# Mutating an antibody Fv against a DUF2141 domain protein

The surface this antibody covers is a patch of β-strands and neighbouring loops on a DUF2141 domain-containing protein from Cyanophyceae. It mixes exposed hydrophobic side chains with small loop residues and several arginines.

Target sequence: MGLRLRTLLLATFTTLAFACDAKAQFNGNLIVDVNGLKDRNGLLCIKIFNGSQGFPNSNDRALKRDCVKITEEPMRFVYKGLTAGNYAVAVFHDSNGDRTLNRNSAGMPTEGYGFSRNPVVKTSAPKYGEAVFLLAGANTRTVIQMKYGN

Starting Fv: VH: QVQLQQSGPRLVRPSQTLSLTCAISGDSIKSKFVIWSWIRQSPSRGLEWLGRTVYLKQWLNDYAVSVKSRITVNPDTSRNQFTLQLNSVTPEDTALYYCARTSVRKDGSFTDPFDYWGQGTLVTVSS VL: QSALTQPASVSGSPGQSITISCTGTSSDIGDYIGVNWYQQHPDKAPKVLLYEDSKRPSGVSSRFSGSKSGNTASLTISGLQAEDQADYHCSSVAGPEDWVFGGGTKLTVL

Nothing here is measured: structures and binding effects alike are computational predictions. Numbering runs sequentially along each chain, without an antibody scheme. Binder residues always carry VH or VL, and all other residues belong to the target.

## Variant 1: VH L60W and VL Y32L

VH L60W with VL Y32L is a probable impairment to predicted binding, relative to the starting design. At the start, VH Leu60 in CDR-H2 rests on target Leu134, and VL Tyr32 in CDR-L1 covers Ile31, Val78 and Asn139. The variant cannot be placed reliably, so crowding by tryptophan and lost coverage with leucine are both only possibilities. The start remains the running best.

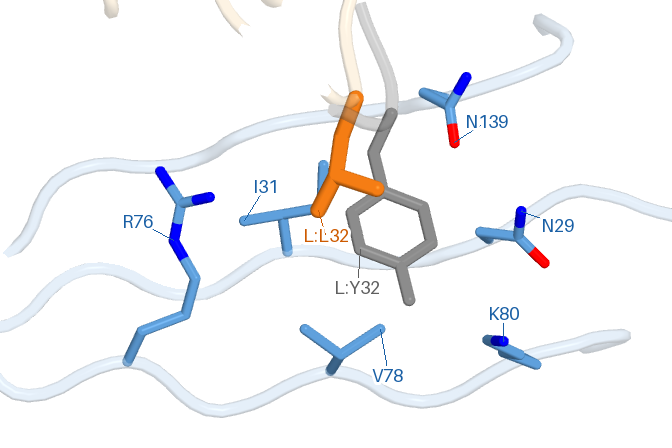
VL Y32L near target Ile31, Val78 and Asn139, with the old side chain gray, the new one orange and target residues blue. Each close-up shows one of several predicted models, with close polar atoms joined by dashes; the description keeps to bonds found in a majority of the models.

## Variant 2: VL S27Q and VL E52H

VL S27Q with VL E52H, compared with the running best, produces far looser predicted binding. VL Ser27 originally hydrogen-bonds to target Arg141, while VL Glu52 in CDR-L2 only grazes Ala138. The longer glutamine may not fit serine's bonding geometry, but there is no dependable structure to check. Both mutations are dropped.

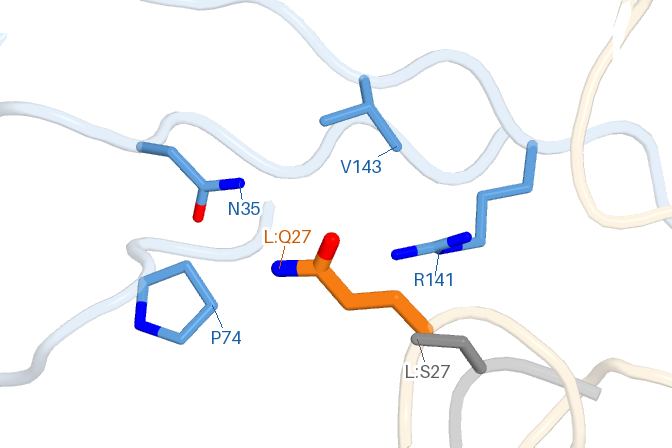
VL S27Q beside target Asn35, Pro74, Arg141 and Val143.

## Variant 3: VH F33R and VH L56W

Should VH F33R and VH L56W be adopted, the target is expected to be held much more weakly. VH Phe33 in CDR-H1 lies against target Phe26 and Ala84. VH Leu56 sits on Gly85 and makes a backbone hydrogen bond to Asn86. No clear binding mode survives, perhaps because charge enters a nonpolar contact or because tryptophan lacks room.

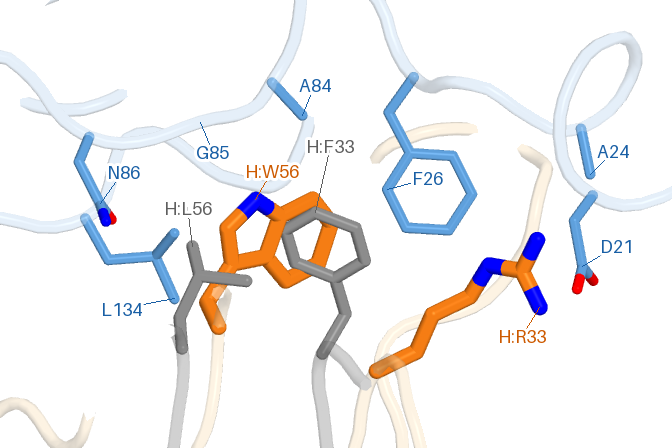
VH L56W and VH F33R with target Phe26, Ala84, Gly85 and Asn86.

## Variant 4: VL Y32D

Against the running best, the VL Y32D variant loses heavily on predicted affinity. A short carboxylate replaces the ring covering target Ile31, Val78 and Asn139, and the Fv's placement becomes uncertain. The starting arrangement apparently depends on that ring's packing, so tyrosine stays.

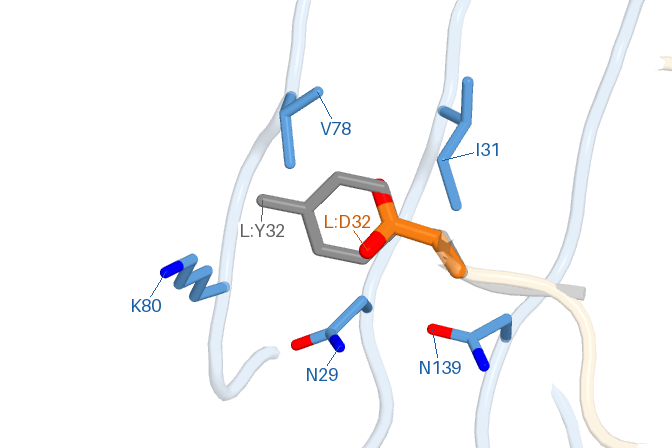
VL Y32D laid onto the earlier design's pose, near target Ile31, Val78, Lys80 and Asn139.

## Variant 5: VH F33I, VH G108L, VL Y32V and VL E97W

VH F33I, VH G108L, VL Y32V and VL E97W together are computed to be a large impairment. Smaller branched residues replace the rings on target Phe26 and Val78, and VL Glu97 gives up the charge that pairs with Arg117. VH Gly108, at the edge of Phe26, gains bulk. The resulting complex is too uncertain to assign blame, and the set is discarded.

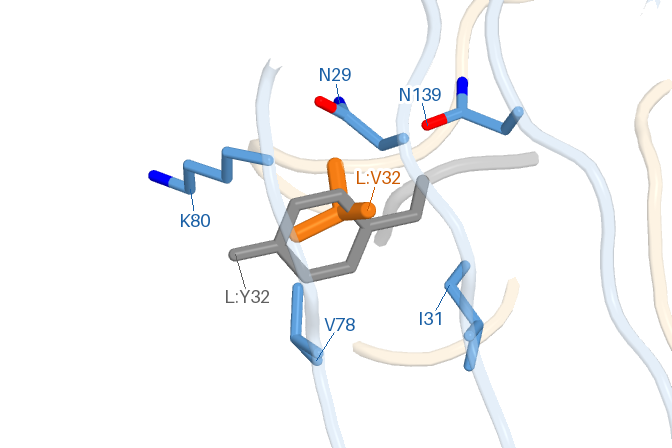
VL Y32V facing target Ile31, Val78 and Asn139.

## Variant 6: VH F33G

VH F33G produces far tighter modelled binding than the running best. The ring's packing against target Phe26 and Ala84 goes, glycine hardly reaches Phe26, and the Fv shifts. VH Lys32 now lies against Phe26, VH Ile35 moves from Leu134 to Ala136, and VH Arg52 hydrogen-bonds to the Ala136 backbone. VH Val54 loses its packing on Leu134, as does VH Leu56 on Gly85.

The likely reading is that phenylalanine, despite its reasonable local contacts, keeps the antibody from a better overall fit. This variant becomes the running best.

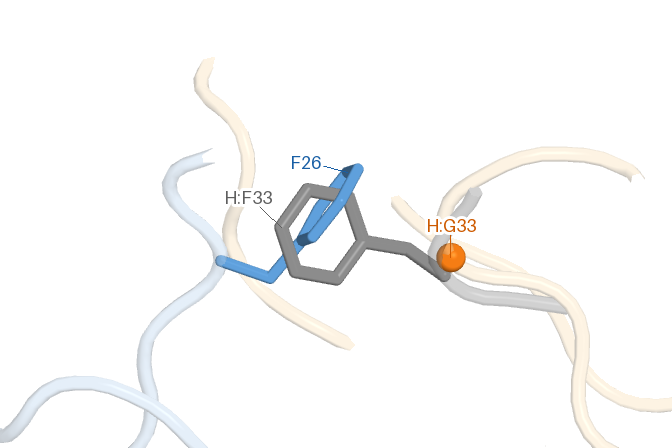
VH F33G beside target Phe26, with the old binder laid onto the new pose.

## Variant 7: VH V104A and VL Y32D

With VH V104A and VL Y32D adopted, the target is predicted to be held more tightly. VH Ala104 in CDR-H3 keeps valine's contact with target Phe26. In the shifted pose, VL Tyr32 lies on Val78 and Lys80; aspartate retains the Val78 contact and forms a salt bridge with Arg76. A backbone hydrogen bond from VL Ala94 to Arg141 is lost.

The same aspartate fares badly in variant 4, which suggests that the shift gives its charge a partner, although the alanine's share is not isolated. Both mutations carry forward.

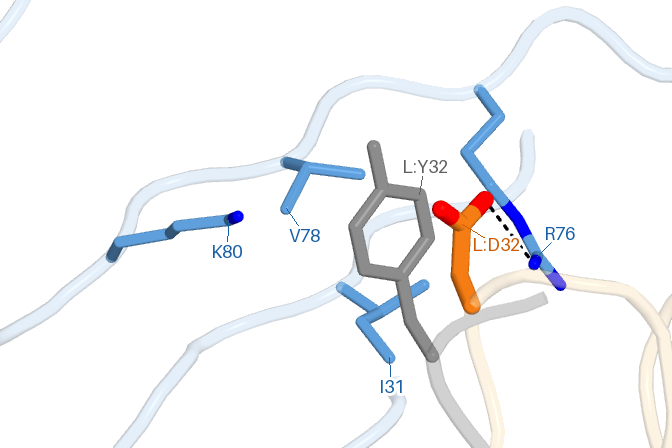
VL Y32D among target Ile31, Arg76, Val78 and Lys80.

## Variant 8: VH G33L, VH N61L, VH F110E and VH T111Y

The variant with VH G33L, N61L, F110E and T111Y loses badly to the running best on computed affinity. VH Phe110 in CDR-H3 normally nestles among target Phe26, Asn27, Ala84 and the Ala136–Ala138 loop, a setting that probably suits a carboxylate poorly. Leucine also restores bulk at VH position 33, while VH Asn61 and VH Thr111 start with only marginal contacts. No trustworthy pose emerges to separate these effects.

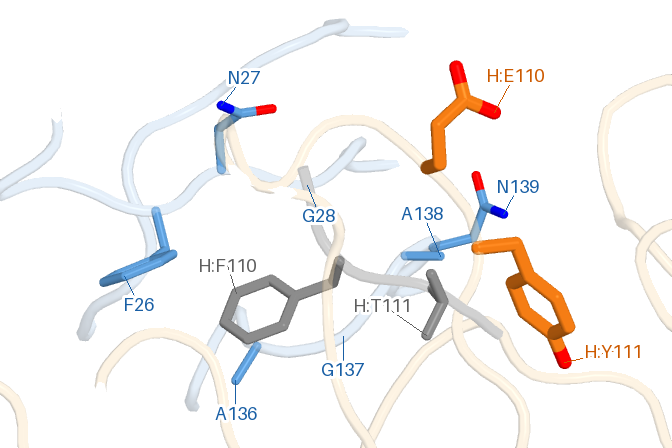
VH F110E and VH T111Y laid onto the earlier design's pose, near target Phe26, Asn27 and Ala136 to Asn139.

## Variant 9: VH V54I, VH F110M, VL D32E and VL E97D

VH V54I, VH F110M, VL D32E and VL E97D are a probable wash for predicted binding. VH Ile54 reaches target Leu134 better than valine does. VH Met110 keeps the main-chain bond with Asn27 and the packing on Phe26, Ala136 and Gly137, but covers less than the ring. VL Glu32 preserves the Arg76 salt bridge, while VL Asp97 trades the bridge to Arg117 for a hydrogen bond to Thr142. Gains and losses seem to cancel, and the running best stands.

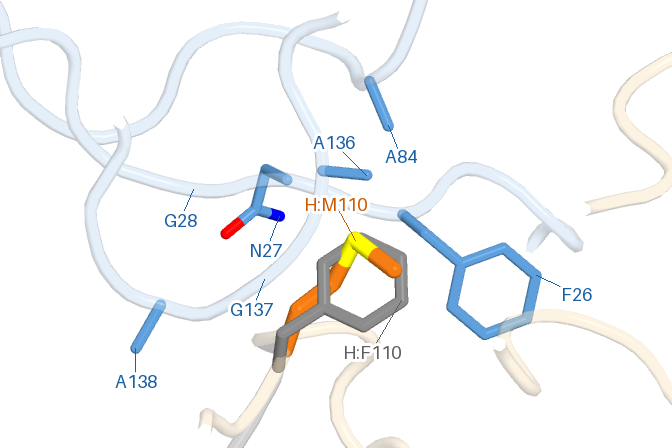
VH F110M among target Phe26, Asn27, Ala84 and Ala136 to Ala138.

## Variant 10: VH K57V, VH N61F, VH F110I and VH D112N

VH K57V, N61F, F110I and D112N produce much looser computed binding than the running best. Beforehand, VH Lys57 has no lasting contact, VH Asn61 skims target Leu134, and VH Asp112 rests on Ala138. β-Branched isoleucine may fill the VH Phe110 site less well than flexible methionine, but with simultaneous mutations and no settled pose, that remains a guess.

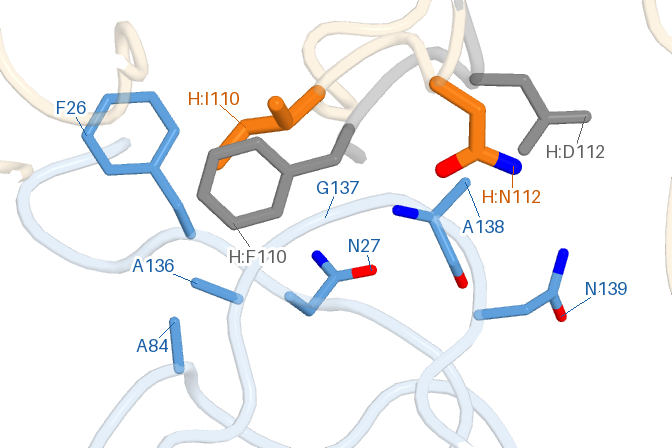
VH F110I and VH D112N laid onto the earlier design's pose, near target Phe26, Asn27, Ala84 and Ala138.

## Variant 11: VH S109L

Should VH S109L be adopted, the expected hold on the target is far weaker. VH Ser109 merely brushes target Asn27, yet leucine leaves the Fv without a convincing placement. The contacts do not explain so large a loss. One possibility is that leucine disturbs the loop presenting VH Phe110.

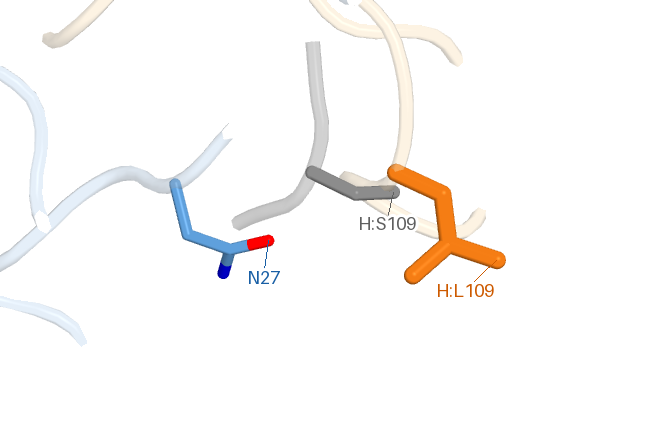
VH S109L laid onto the earlier design's pose, next to target Asn27.

## Variant 12: VH R52K, VH L60Q, VL S27G and VL D28G

Against the running best, the variant with VH R52K, VH L60Q, VL S27G and VL D28G wins on predicted affinity. VH Lys52 keeps the hydrogen bond to the target Ala136 backbone, and VH Gln60 still lies on Leu134. VL Gly27 retains a backbone bond to Arg76 but gives up serine's bonds to Asp33 and Arg141. The salt bridge from VL Asp28 to Arg141 also goes, as does the packing of VL Pro96 on Phe133 and Thr142.

In return, the VL Ile29 backbone bonds to Arg76. The glycines may let CDR-L1 settle around that arginine, though the contacts do not fully explain the gain. All four mutations carry forward.

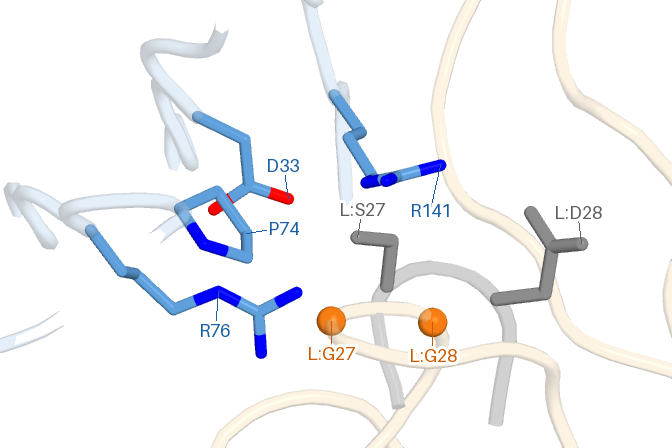
VL S27G and VL D28G with target Asp33, Pro74, Arg76 and Arg141.

## Variant 13: VL I29Y

VL I29Y is modelled as a probable wash. The hydrogen bond to target Arg76 persists, presumably because it comes from the backbone. VL Ile33 gains packing on Asn139 without evident benefit, and the running best keeps VL Ile29.

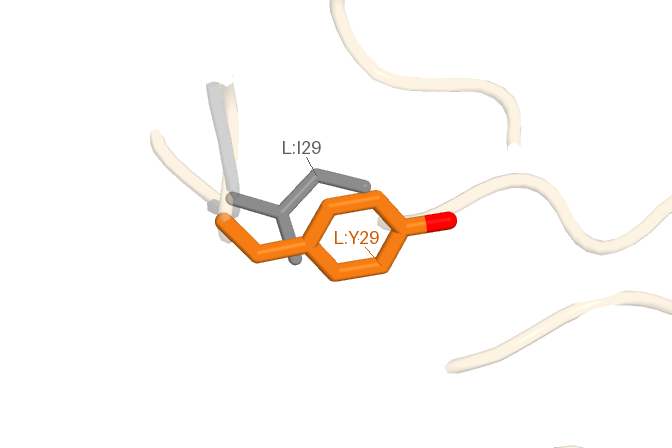
VL I29Y, with no target residue close enough to be drawn.

## Variant 14: VH D112Y and VL I29Y

VH D112Y with VL I29Y produces looser predicted binding than the running best. VL Tyr29 again keeps the bond to target Arg76. VH Tyr112, however, loses aspartate's contact with Ala138, and VH Phe110 loses its main-chain bond with Asn27. Since VL I29Y alone is neutral, VH D112Y is the likely cause, perhaps by displacing CDR-H3.

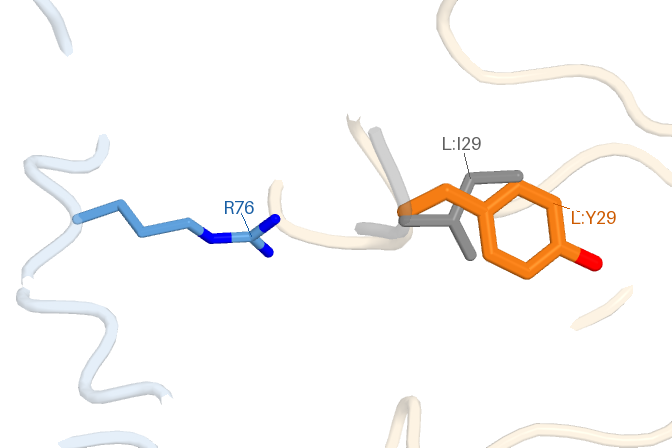
VL I29Y near target Arg76.

## Variant 15: VH K52L

If VH K52L is adopted, the target is predicted to be held far more weakly. Leucine cannot donate lysine's hydrogen bond to the target Ala136 backbone and only grazes Leu134. VH Phe110 also loses its packing on Asn27, and VL Ile29 its bond to Arg76. New hydrogen bonds from VH Gln60 to Asn86 and VH Asp112 to Ala138 do not compensate. This position appears to need a long, positively charged donor.

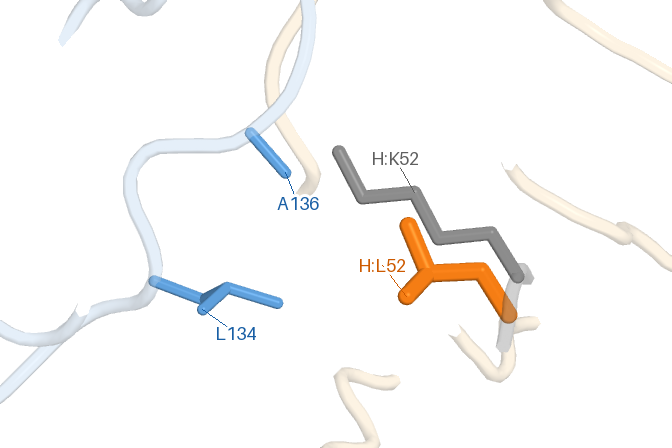
VH K52L beside target Leu134 and Ala136.

## Variant 16: VH I35L, VH F110E, VL G27A and VL D32I

The variant with VH I35L, VH F110E, VL G27A and VL D32I loses to the running best by a wide margin on modelled affinity. The pose shifts, although VH Leu35 stays on target Ala136. VH Glu110 exchanges the ring's broad packing for a backbone bond to Asn139. VL Ala27 and VL Ile32 both let go of Arg76, and VH Lys52 loses its bond to Ala136. Both chains seem to lose their footing, and none of these mutations is kept.

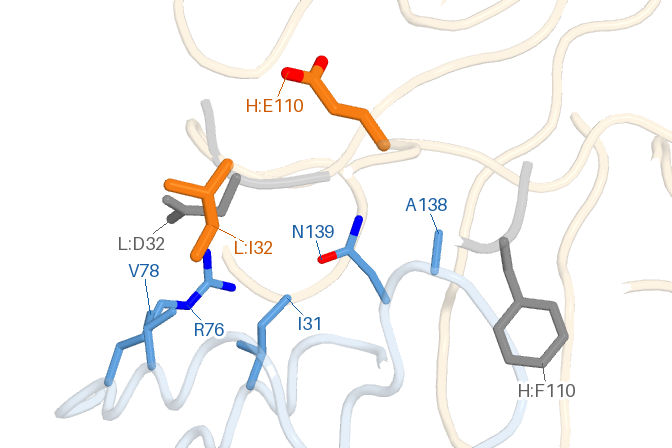
VH F110E and VL D32I with target Arg76, Val78, Ala138 and Asn139, the old binder laid onto the new pose.

## The best design and what the target favors

Variant 12 is the overall best, with far better predicted binding than the start and a confidently modelled interface. It carries VH F33G, R52K, L60Q and V104A, together with VL S27G, D28G and Y32D.

Final Fv: VH: QVQLQQSGPRLVRPSQTLSLTCAISGDSIKSKGVIWSWIRQSPSRGLEWLGKTVYLKQWQNDYAVSVKSRITVNPDTSRNQFTLQLNSVTPEDTALYYCARTSARKDGSFTDPFDYWGQGTLVTVSS VL: QSALTQPASVSGSPGQSITISCTGTSGGIGDDIGVNWYQQHPDKAPKVLLYEDSKRPSGVSSRFSGSKSGNTASLTISGLQAEDQADYHCSSVAGPEDWVFGGGTKLTVL

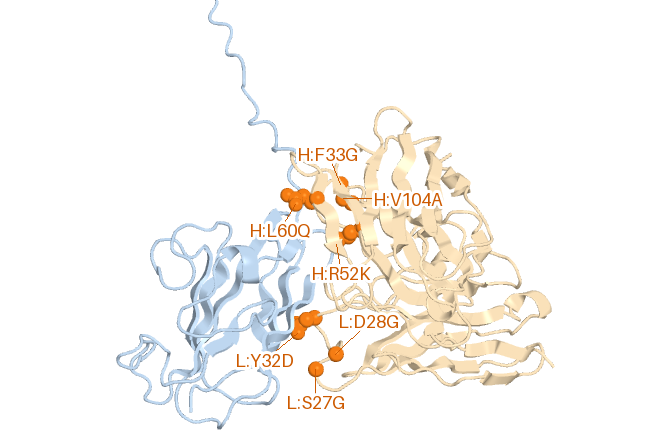
The final complex, with the target pale blue, the binder pale orange and side chains that differ from the start as orange spheres.

On the target's loops, the predictions favor a large hydrophobic residue at VH 110, between Phe26 and Ala136–Ala138. Phenylalanine serves, and methionine appears tolerable. They also favor lysine or arginine at VH 52 to bond to the Ala136 backbone, and glycine at VH 33, which seems to let VH Lys32 reach Phe26 and VH Ile35 reach Ala136.

On the strands, the favored design engages target Arg76 through CDR-L1 backbone bonds and an acidic residue at VL 32. That acid appears useful only in the pose that follows VH F33G.

The predictions argue against leucine at VH 52 or VH 109 and tyrosine at VH 112. Less directly, since the evidence includes combined mutations, they also discourage a negative charge at VH 110 and renewed bulk at VH 33.